Scientist: The target is a bacterial TfoX family protein: MAFDPGLAQRIREVLGPRPDVGERQMFGGIAFMVGGHMAVGVVGDVLMARVGPQRYAAALQQPHVRPMDFTGKPLTGYVYVDPPGIAEDDALAAWVSACTAFVSALPPKAPKASRPPRRAAR

The starting minibinder, 93 residues long, is: GKEDYEEIRRLQKVLLKIYDKLLLIYDKLGDYKKQAEAYDEMWDIFFDVETPEFLLIARYNFMQALRRGGFSKKEQRKHKKRLKKDILEKMKQ

Folding the sequences together gives this model.
Amino acid sequence: MAFDPGLAQRIREVLGPRPDVGERQMFGGIAFMVGGHMAVGVVGDVLMARVGPQRYAAALQQPHVRPMDFTGKPLTGYVYVDPPGIAEDDALAAWVSACTAFVSALPPKAPKASRPPRRAAR
Amino acid sequence: GKEDYEEIRRLQKVLLKIYDKLLLIYDKLGDYKKQAEAYDEMWDIFFDVETPEFLLIARYNFMQALRRGGFSKKEQRKHKKRLKKDILEKMKQ
């Protein structure tokens, strides 16, 4: 398994049933979509967290957080959170909530695979 | 026409599912060299149609497969540089 299904389930429980939430499993990981934007993802047992530019500096001050570093140039607004940083349910919920808050402020995107047809009679 | 475009999109979804199963199989077999080759192929096929966020997932797992597959540090750096350039270009769009 290329991603921890237990961590994915914990994220589902935090997000709950919402009409703007989707999941996409691909490339050996899973992404949780809010309004068509990835809020968080799971690669292995590591959380990918899109906290955005305003929360980025504070996120990096948290324990067990790493920047997404590309040859010494981190990607602003994105962090990895290693397992100790998400071991407690309250900690995971705080990350997921911060990321959903950020992406909810972005213009909505239609998911490619899930755009419904026009409202035709059933 | 639109029907042809929709068929191409449908086939791309099927192809992606097949690749995702291949990645899982190679992981279970411990064949990380073939896993890395599959990620390389997926990168070329899906780069133009995927978002930066999903390319970040692919990059993470591709680099892991290269490391586990025993690719040289020189090869790992070559791929890392290419993937970074591609993601930065994608994010400009």

What does the site look like?

Colleague: Target F27 sits among side chains from binder helices 1 to 3, while binder D20, Y39 and N61 hydrogen-bond to its backbone. Binder E50 and E53 form salt bridges with target R24 and R50, and helices 3 and 4 cover target F70 and L75. Every structure and effect here comes from computational prediction, with nothing measured.

Scientist: Is binding preserved in the V49E/A58F variant?

Colleague: Yes, it's predicted to be essentially preserved. Binder position 49 loses its backbone hydrogen bond to target K112, and F58 touches target F27 as the alanine did. Binder E50 also loses its salt bridge, with no evident net cost. The starting design remains the parent sequence, the one each step builds on.

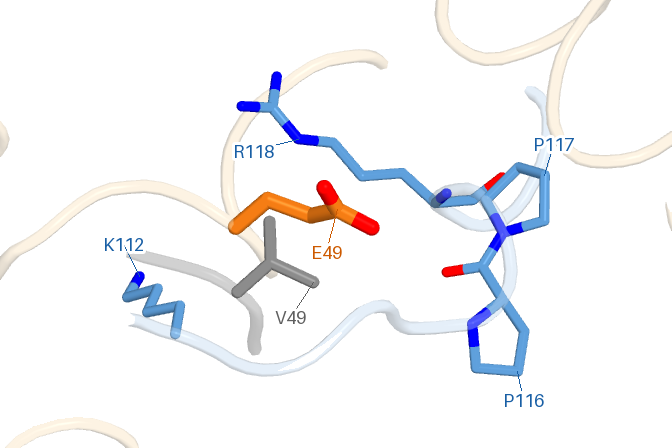
V49E is shown near target K112, P117 and R118, with the old side chain gray, the new one orange and target residues blue. In every panel, a dashed line is a polar contact in that particular model; the description keeps to bonds found in a majority of the models.

Scientist: Would ordering D20N give me a better binder than I have now?

Colleague: No, a worse one is predicted, so D20 stays. The asparagine in helix 1 still hydrogen-bonds to the target F27 backbone but loses contact with target M26. That contact may matter, or a charged carboxylate may be the better partner for this backbone.

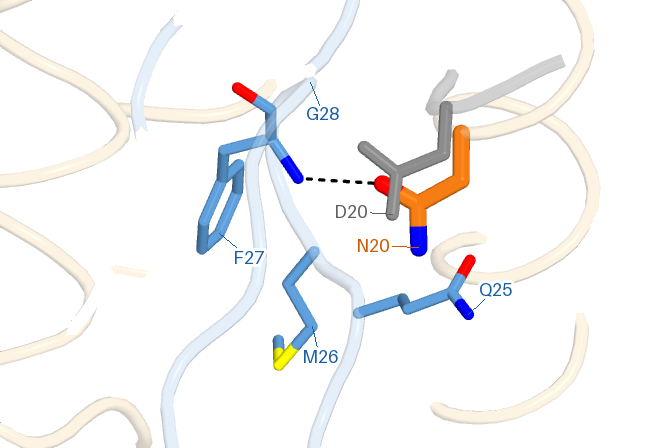
D20N is shown with target M26, F27 and G28.

Scientist: Is L16F/K80Y an upgrade over the parent sequence?

Colleague: No, it's a predicted downgrade. Binder L16 touches target M26 and F27, whereas F16 keeps only M26. Binder Y80 gains contact with target F70, but binder E53 loses its salt bridge and L56 loses target L75 and Y78. The added bulk may shift the fit, though neither change can be blamed alone.

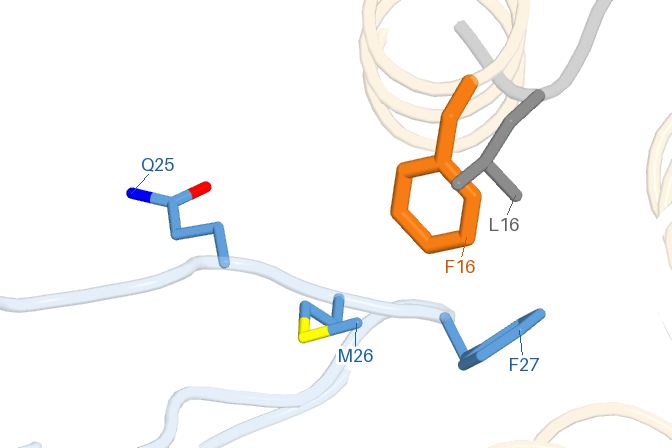
L16F is shown with target Q25, M26 and F27.

Scientist: Would you expect V49R/I57V to destabilise the complex?

Colleague: Yes, the modelled complex is likely destabilised. Binder R49 loses the backbone bond to target K112. In helix 3, V57 keeps target V43 and M48 but trades F27 for G29. Since losing the K112 bond was tolerated in V49E/A58F, I suspect the shorter side chain at 57, although this step doesn't isolate it.

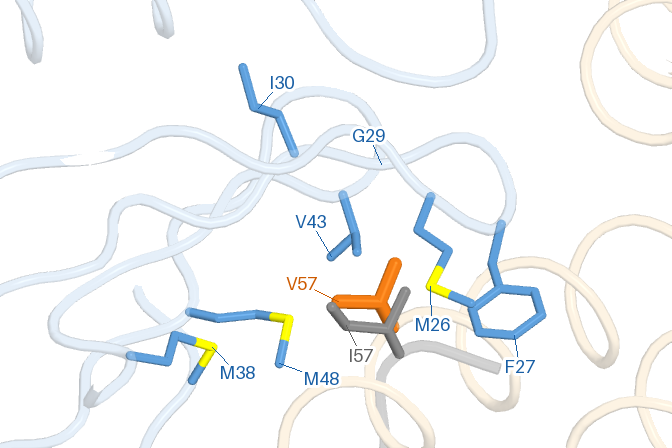
I57V is shown with target F27, G29, V43 and M48.

Scientist: Explain briefly how F54M changes binding.

Colleague: It boosts predicted binding, and this variant becomes the parent sequence. In helix 3, M54 keeps the ring's contacts with target R24, M26 and F27 and gives up A31 and M33. Binder L23, Y39 and M42 stop packing against F27, while Y5 and I8 reach target P117 and D44 reaches target R118. A flexible methionine may let the binder settle differently.

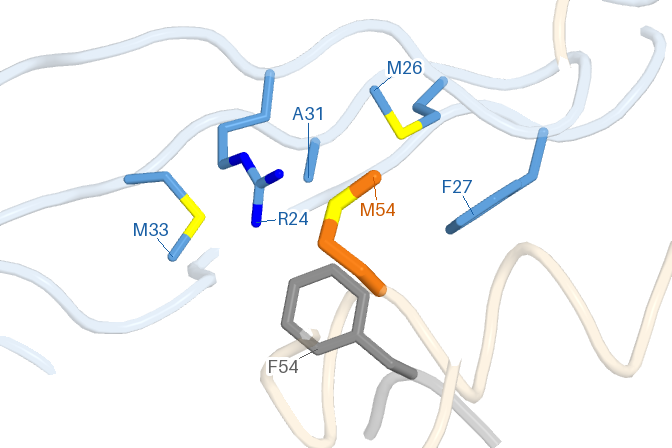
F54M is shown with target R24, M26, F27, A31 and M33.

Scientist: Does binding hold up with D20K?

Colleague: No, predicted binding is greatly reduced. Binder K20 still touches target M26 but loses the hydrogen bond to the F27 backbone. A lysine side chain can't accept a hydrogen bond as aspartate and asparagine can, which may explain why this loss is large.

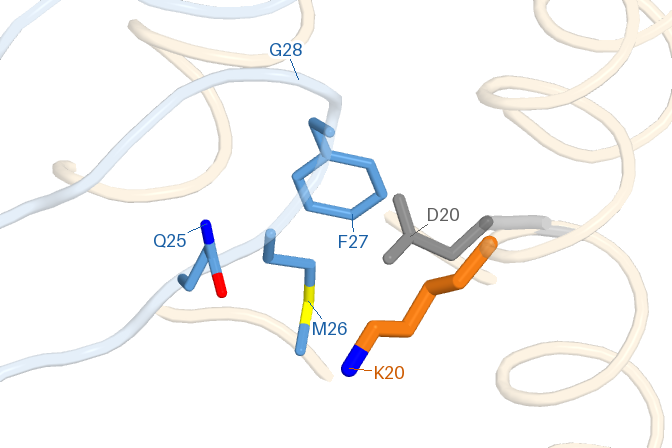
D20K is shown with target M26, F27 and G28.

Scientist: Would I8W/E50W give me a better binder?

Colleague: No, a far worse one is predicted. Binder position 8 loses contact with target P117. In the loop before helix 3, W50 still touches target F27 but can't replace the glutamate's salt bridge to target R24. That lost charge pair is a plausible contributor, but so is the bulk of either tryptophan.

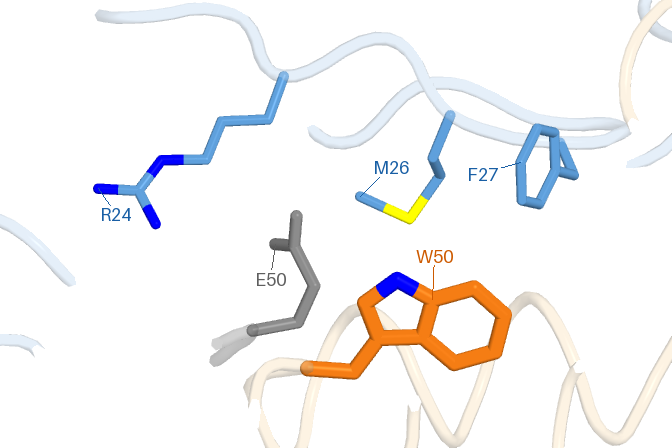
E50W is shown with target R24, M26 and F27.

Scientist: Is Y5E/R59F an upgrade?

Colleague: No, it's a predicted sideways move, so the parent sequence stands. Binder Y5 lies along target R115, P116 and P117, and glutamate gives that up. Binder F59 keeps contact with target F70 but lacks the arginine's hydrogen bond to the target D69 backbone. Either those contacts count for little or the changes offset each other.

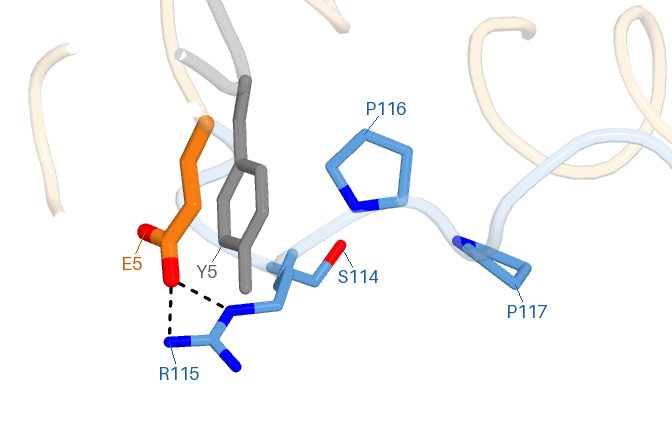
Y5E is shown with target R115, P116 and P117.

Scientist: Would you expect L15V/E89R to destabilise the complex?

Colleague: No, computed stability stays about the same, and neither change is kept. Binder position 15 has no lasting target contact with either side chain. Reversing the charge at 89 in helix 4 removes a salt bridge to target R118, which therefore looks dispensable.

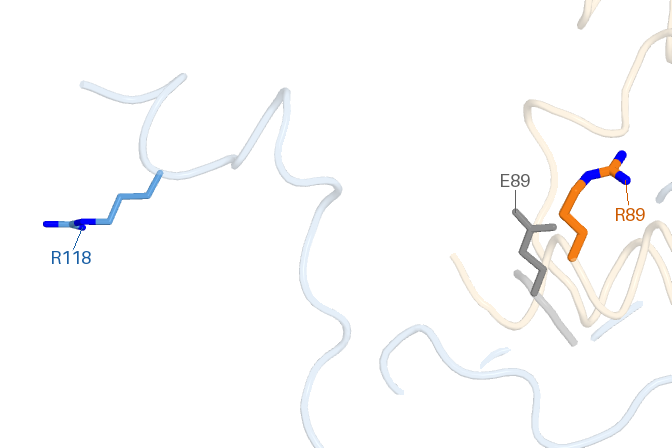
E89R is shown with target R118.

Scientist: How does R59M/K84S change binding?

Colleague: It boosts predicted binding, and both changes enter the parent sequence. Binder R59 and K84 hydrogen-bond to the backbones of target D69 and F70, respectively. M59 and S84 lose those bonds but still touch F70, and binder K80 takes up a bond to the D69 backbone. Uncharged neighbours may suit the F70 ring better, though the credit belongs to the pair.

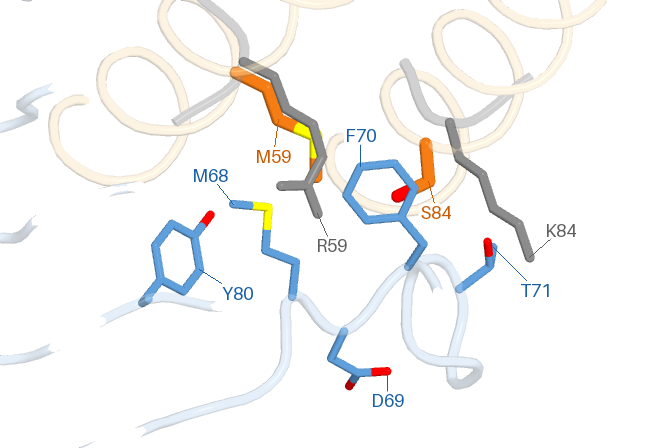
R59M/K84S is shown with target D69, F70 and T71.

Scientist: Is binding preserved in R9E/D86E?

Colleague: Yes, essentially preserved in the prediction, and the parent sequence stays. Binder position 9 in helix 1 loses its hydrogen bond to the target R115 backbone, apparently at little cost. Neither acid at binder position 86 holds a consistent target contact here.

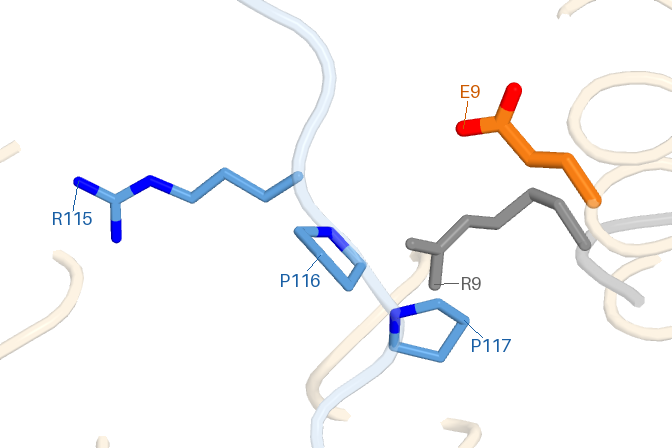
R9E is shown with target R115, P116 and P117.

Scientist: Would ordering Y5D/D86Q get me a better binder?

Colleague: No, an equivalent one is expected, so it isn't carried forward. Binder D5 loses the tyrosine's contacts with target R115 to P117, binder D48 lets go of target P117 and R118, and position 86 still has no regular partner. This again suggests that the target's C-terminal tail contributes little.

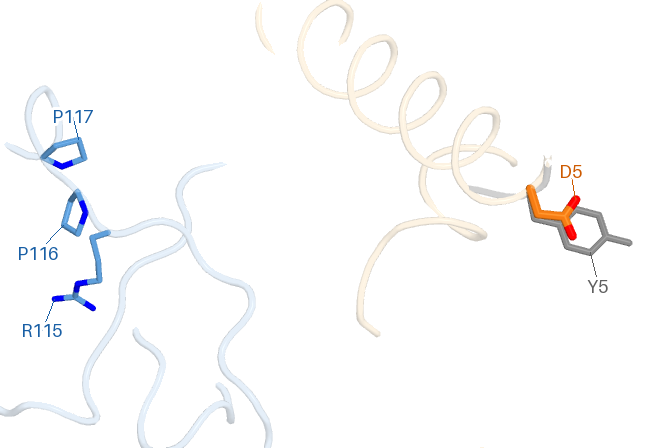
Y5D is shown with target R115, P116 and P117.

Scientist: Is F46A/S84W an upgrade over the parent sequence?

Colleague: Yes, it's a predicted upgrade and becomes the parent sequence. Where binder S84 touches only target F70, W84 spreads over M68, F70, T71 and L75 and hydrogen-bonds to the target K73 backbone. In helix 2, A46 only grazes target F27, which F46 pressed against, but binder L23, Y39 and M42 regain their packing there. Either the broader cover of the F70 loop or the repacking around F27 could be responsible.

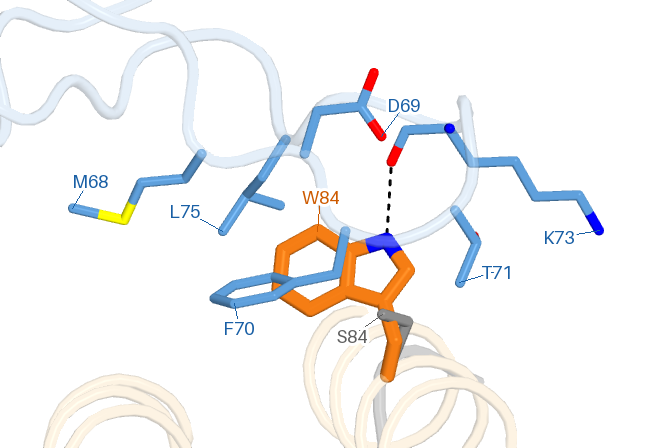
S84W is shown with target M68, F70, T71, K73 and L75.

Scientist: Would you expect Q12M to destabilise the complex?

Colleague: No, modelled stability likely stays the same, and Q12 is retained. The glutamine in helix 1 hardly reaches target P117, while methionine rests against it. A nonpolar side chain suits proline, but this extra contact with the tail brings no clear benefit.

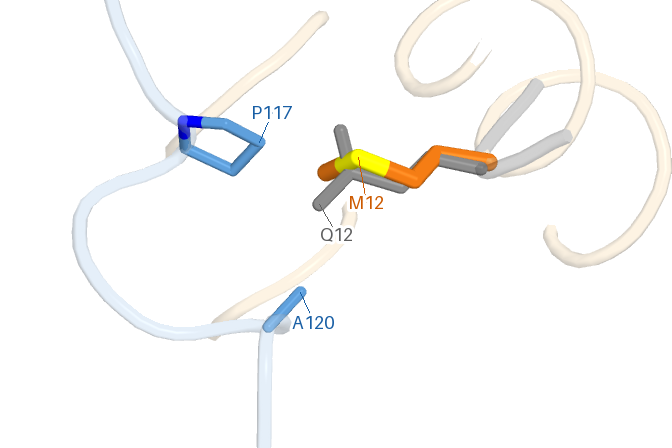
Q12M is shown with target P117 and A120.

Scientist: What does W84T do to binding?

Colleague: It leaves predicted binding about as is, so W84 stays. Binder T84 keeps only target F70, while binder L56 regains F70 and K80 regains its bond to the target D69 backbone. These contacts may compensate, so the tryptophan's wide reach seems unnecessary. F46A may then have contributed to the earlier gain, though no variant tests it alone.

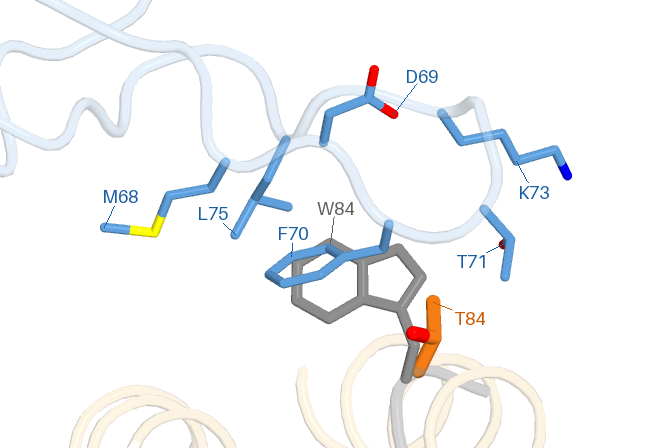
W84T is shown with target M68, F70, T71, K73 and L75.

Scientist: Is binding preserved with D86E by itself?

Colleague: Yes, it's computed to be essentially preserved, and the parent sequence stands. In this background, binder D86 forms a salt bridge with target R118, and the longer glutamate loses it. As with binder E89, pairing with that arginine seems optional.

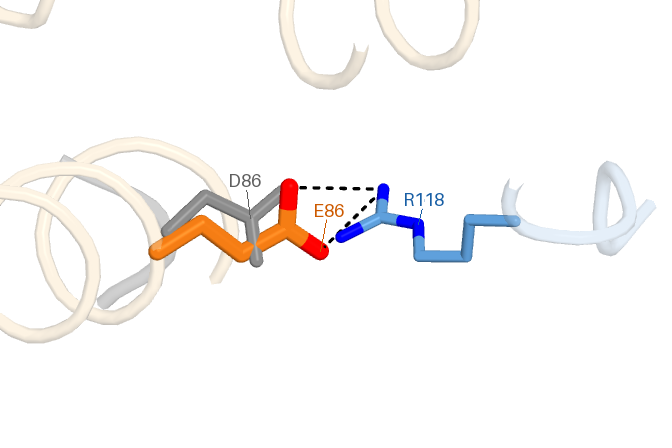
D86E is shown with target R118.

Scientist: Would Y60F/M91F be a better binder to order?

Colleague: No, it's predicted to be equivalent, and neither change is kept. Binder F60 meets target V43 and Y80 just as the tyrosine does, and binder F91 keeps the methionine's contacts with target L75 and Y78. Both positions appear to supply nonpolar surface, with some freedom in the side chain.

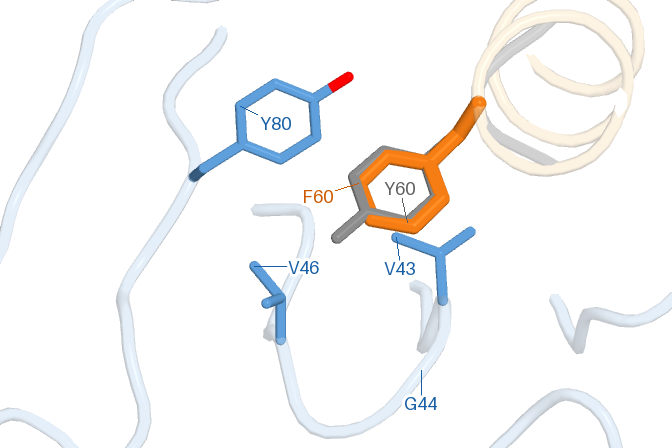
Y60F is shown with target V43, V46 and Y80.

Scientist: Is R9Y/Y60F an upgrade?

Colleague: No, the prediction is a sideways move. Binder R9 only brushes target R115 in this parent sequence, whereas Y9 hydrogen-bonds to its backbone and lies against target P117. Binder F60 again keeps target V43 and Y80. Neither the added tail contact nor the missing hydroxyl seems to matter much.

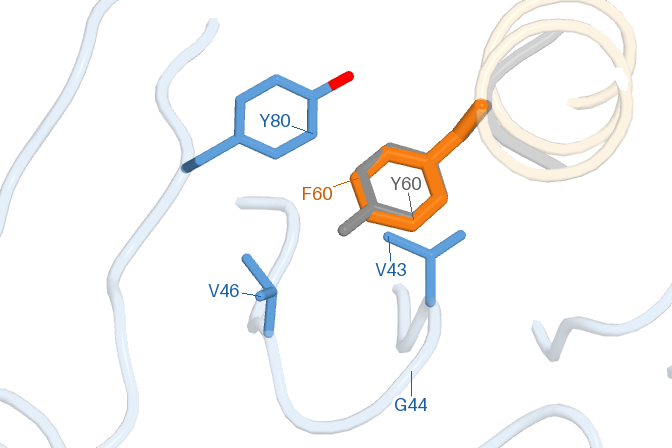
Y60F is shown with target V43, G44, V46 and Y80.

Scientist: Which sequence ranks best overall?

Colleague: The one carrying F46A/F54M/R59M/K84W relative to the start, with position 84 passing through serine. It's predicted to bind far better than the starting design, and its interface is modelled with confidence. Its sequence is: GKEDYEEIRRLQKVLLKIYDKLLLIYDKLGDYKKQAEAYDEMWDIAFDVETPEMLLIAMYNFMQALRRGGFSKKEQRKHKKRLWKDILEKMKQ

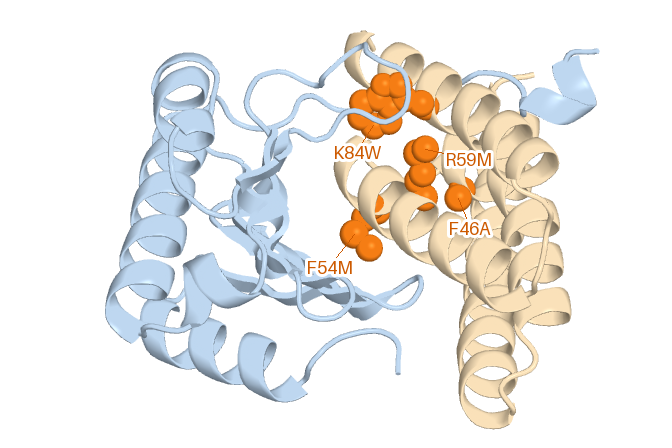
The whole complex is shown with the target pale blue, the binder pale orange and the side chains of F46A/F54M/R59M/K84W as orange spheres.

Scientist: So what does this target want from a binder?

Colleague: The predictions favor a nonpolar pocket around target F27, lined by binder L16, L23, Y39, M42, M54 and I57, with D20, Y39 and N61 hydrogen-bonding to the target backbone. Aspartate does best of the residues tried at 20, flexible methionine beats phenylalanine at 54, and 46 can be small. Beside the pocket, acidic E50 and E53 pair with target R24 and R50.

Against target F70, they favor uncharged side chains at binder positions 59 and 84, with methionine at 59 and either tryptophan or threonine at 84. An aromatic ring at 60 and a nonpolar side chain at 91 cover the neighbouring surface. Gaining or losing contacts with the target's tail generally makes little difference.

They disfavor asparagine and especially lysine at 20. They also argue against bulky rings at 16 or 50 and a shorter side chain at 57, although each of those appears only alongside another change.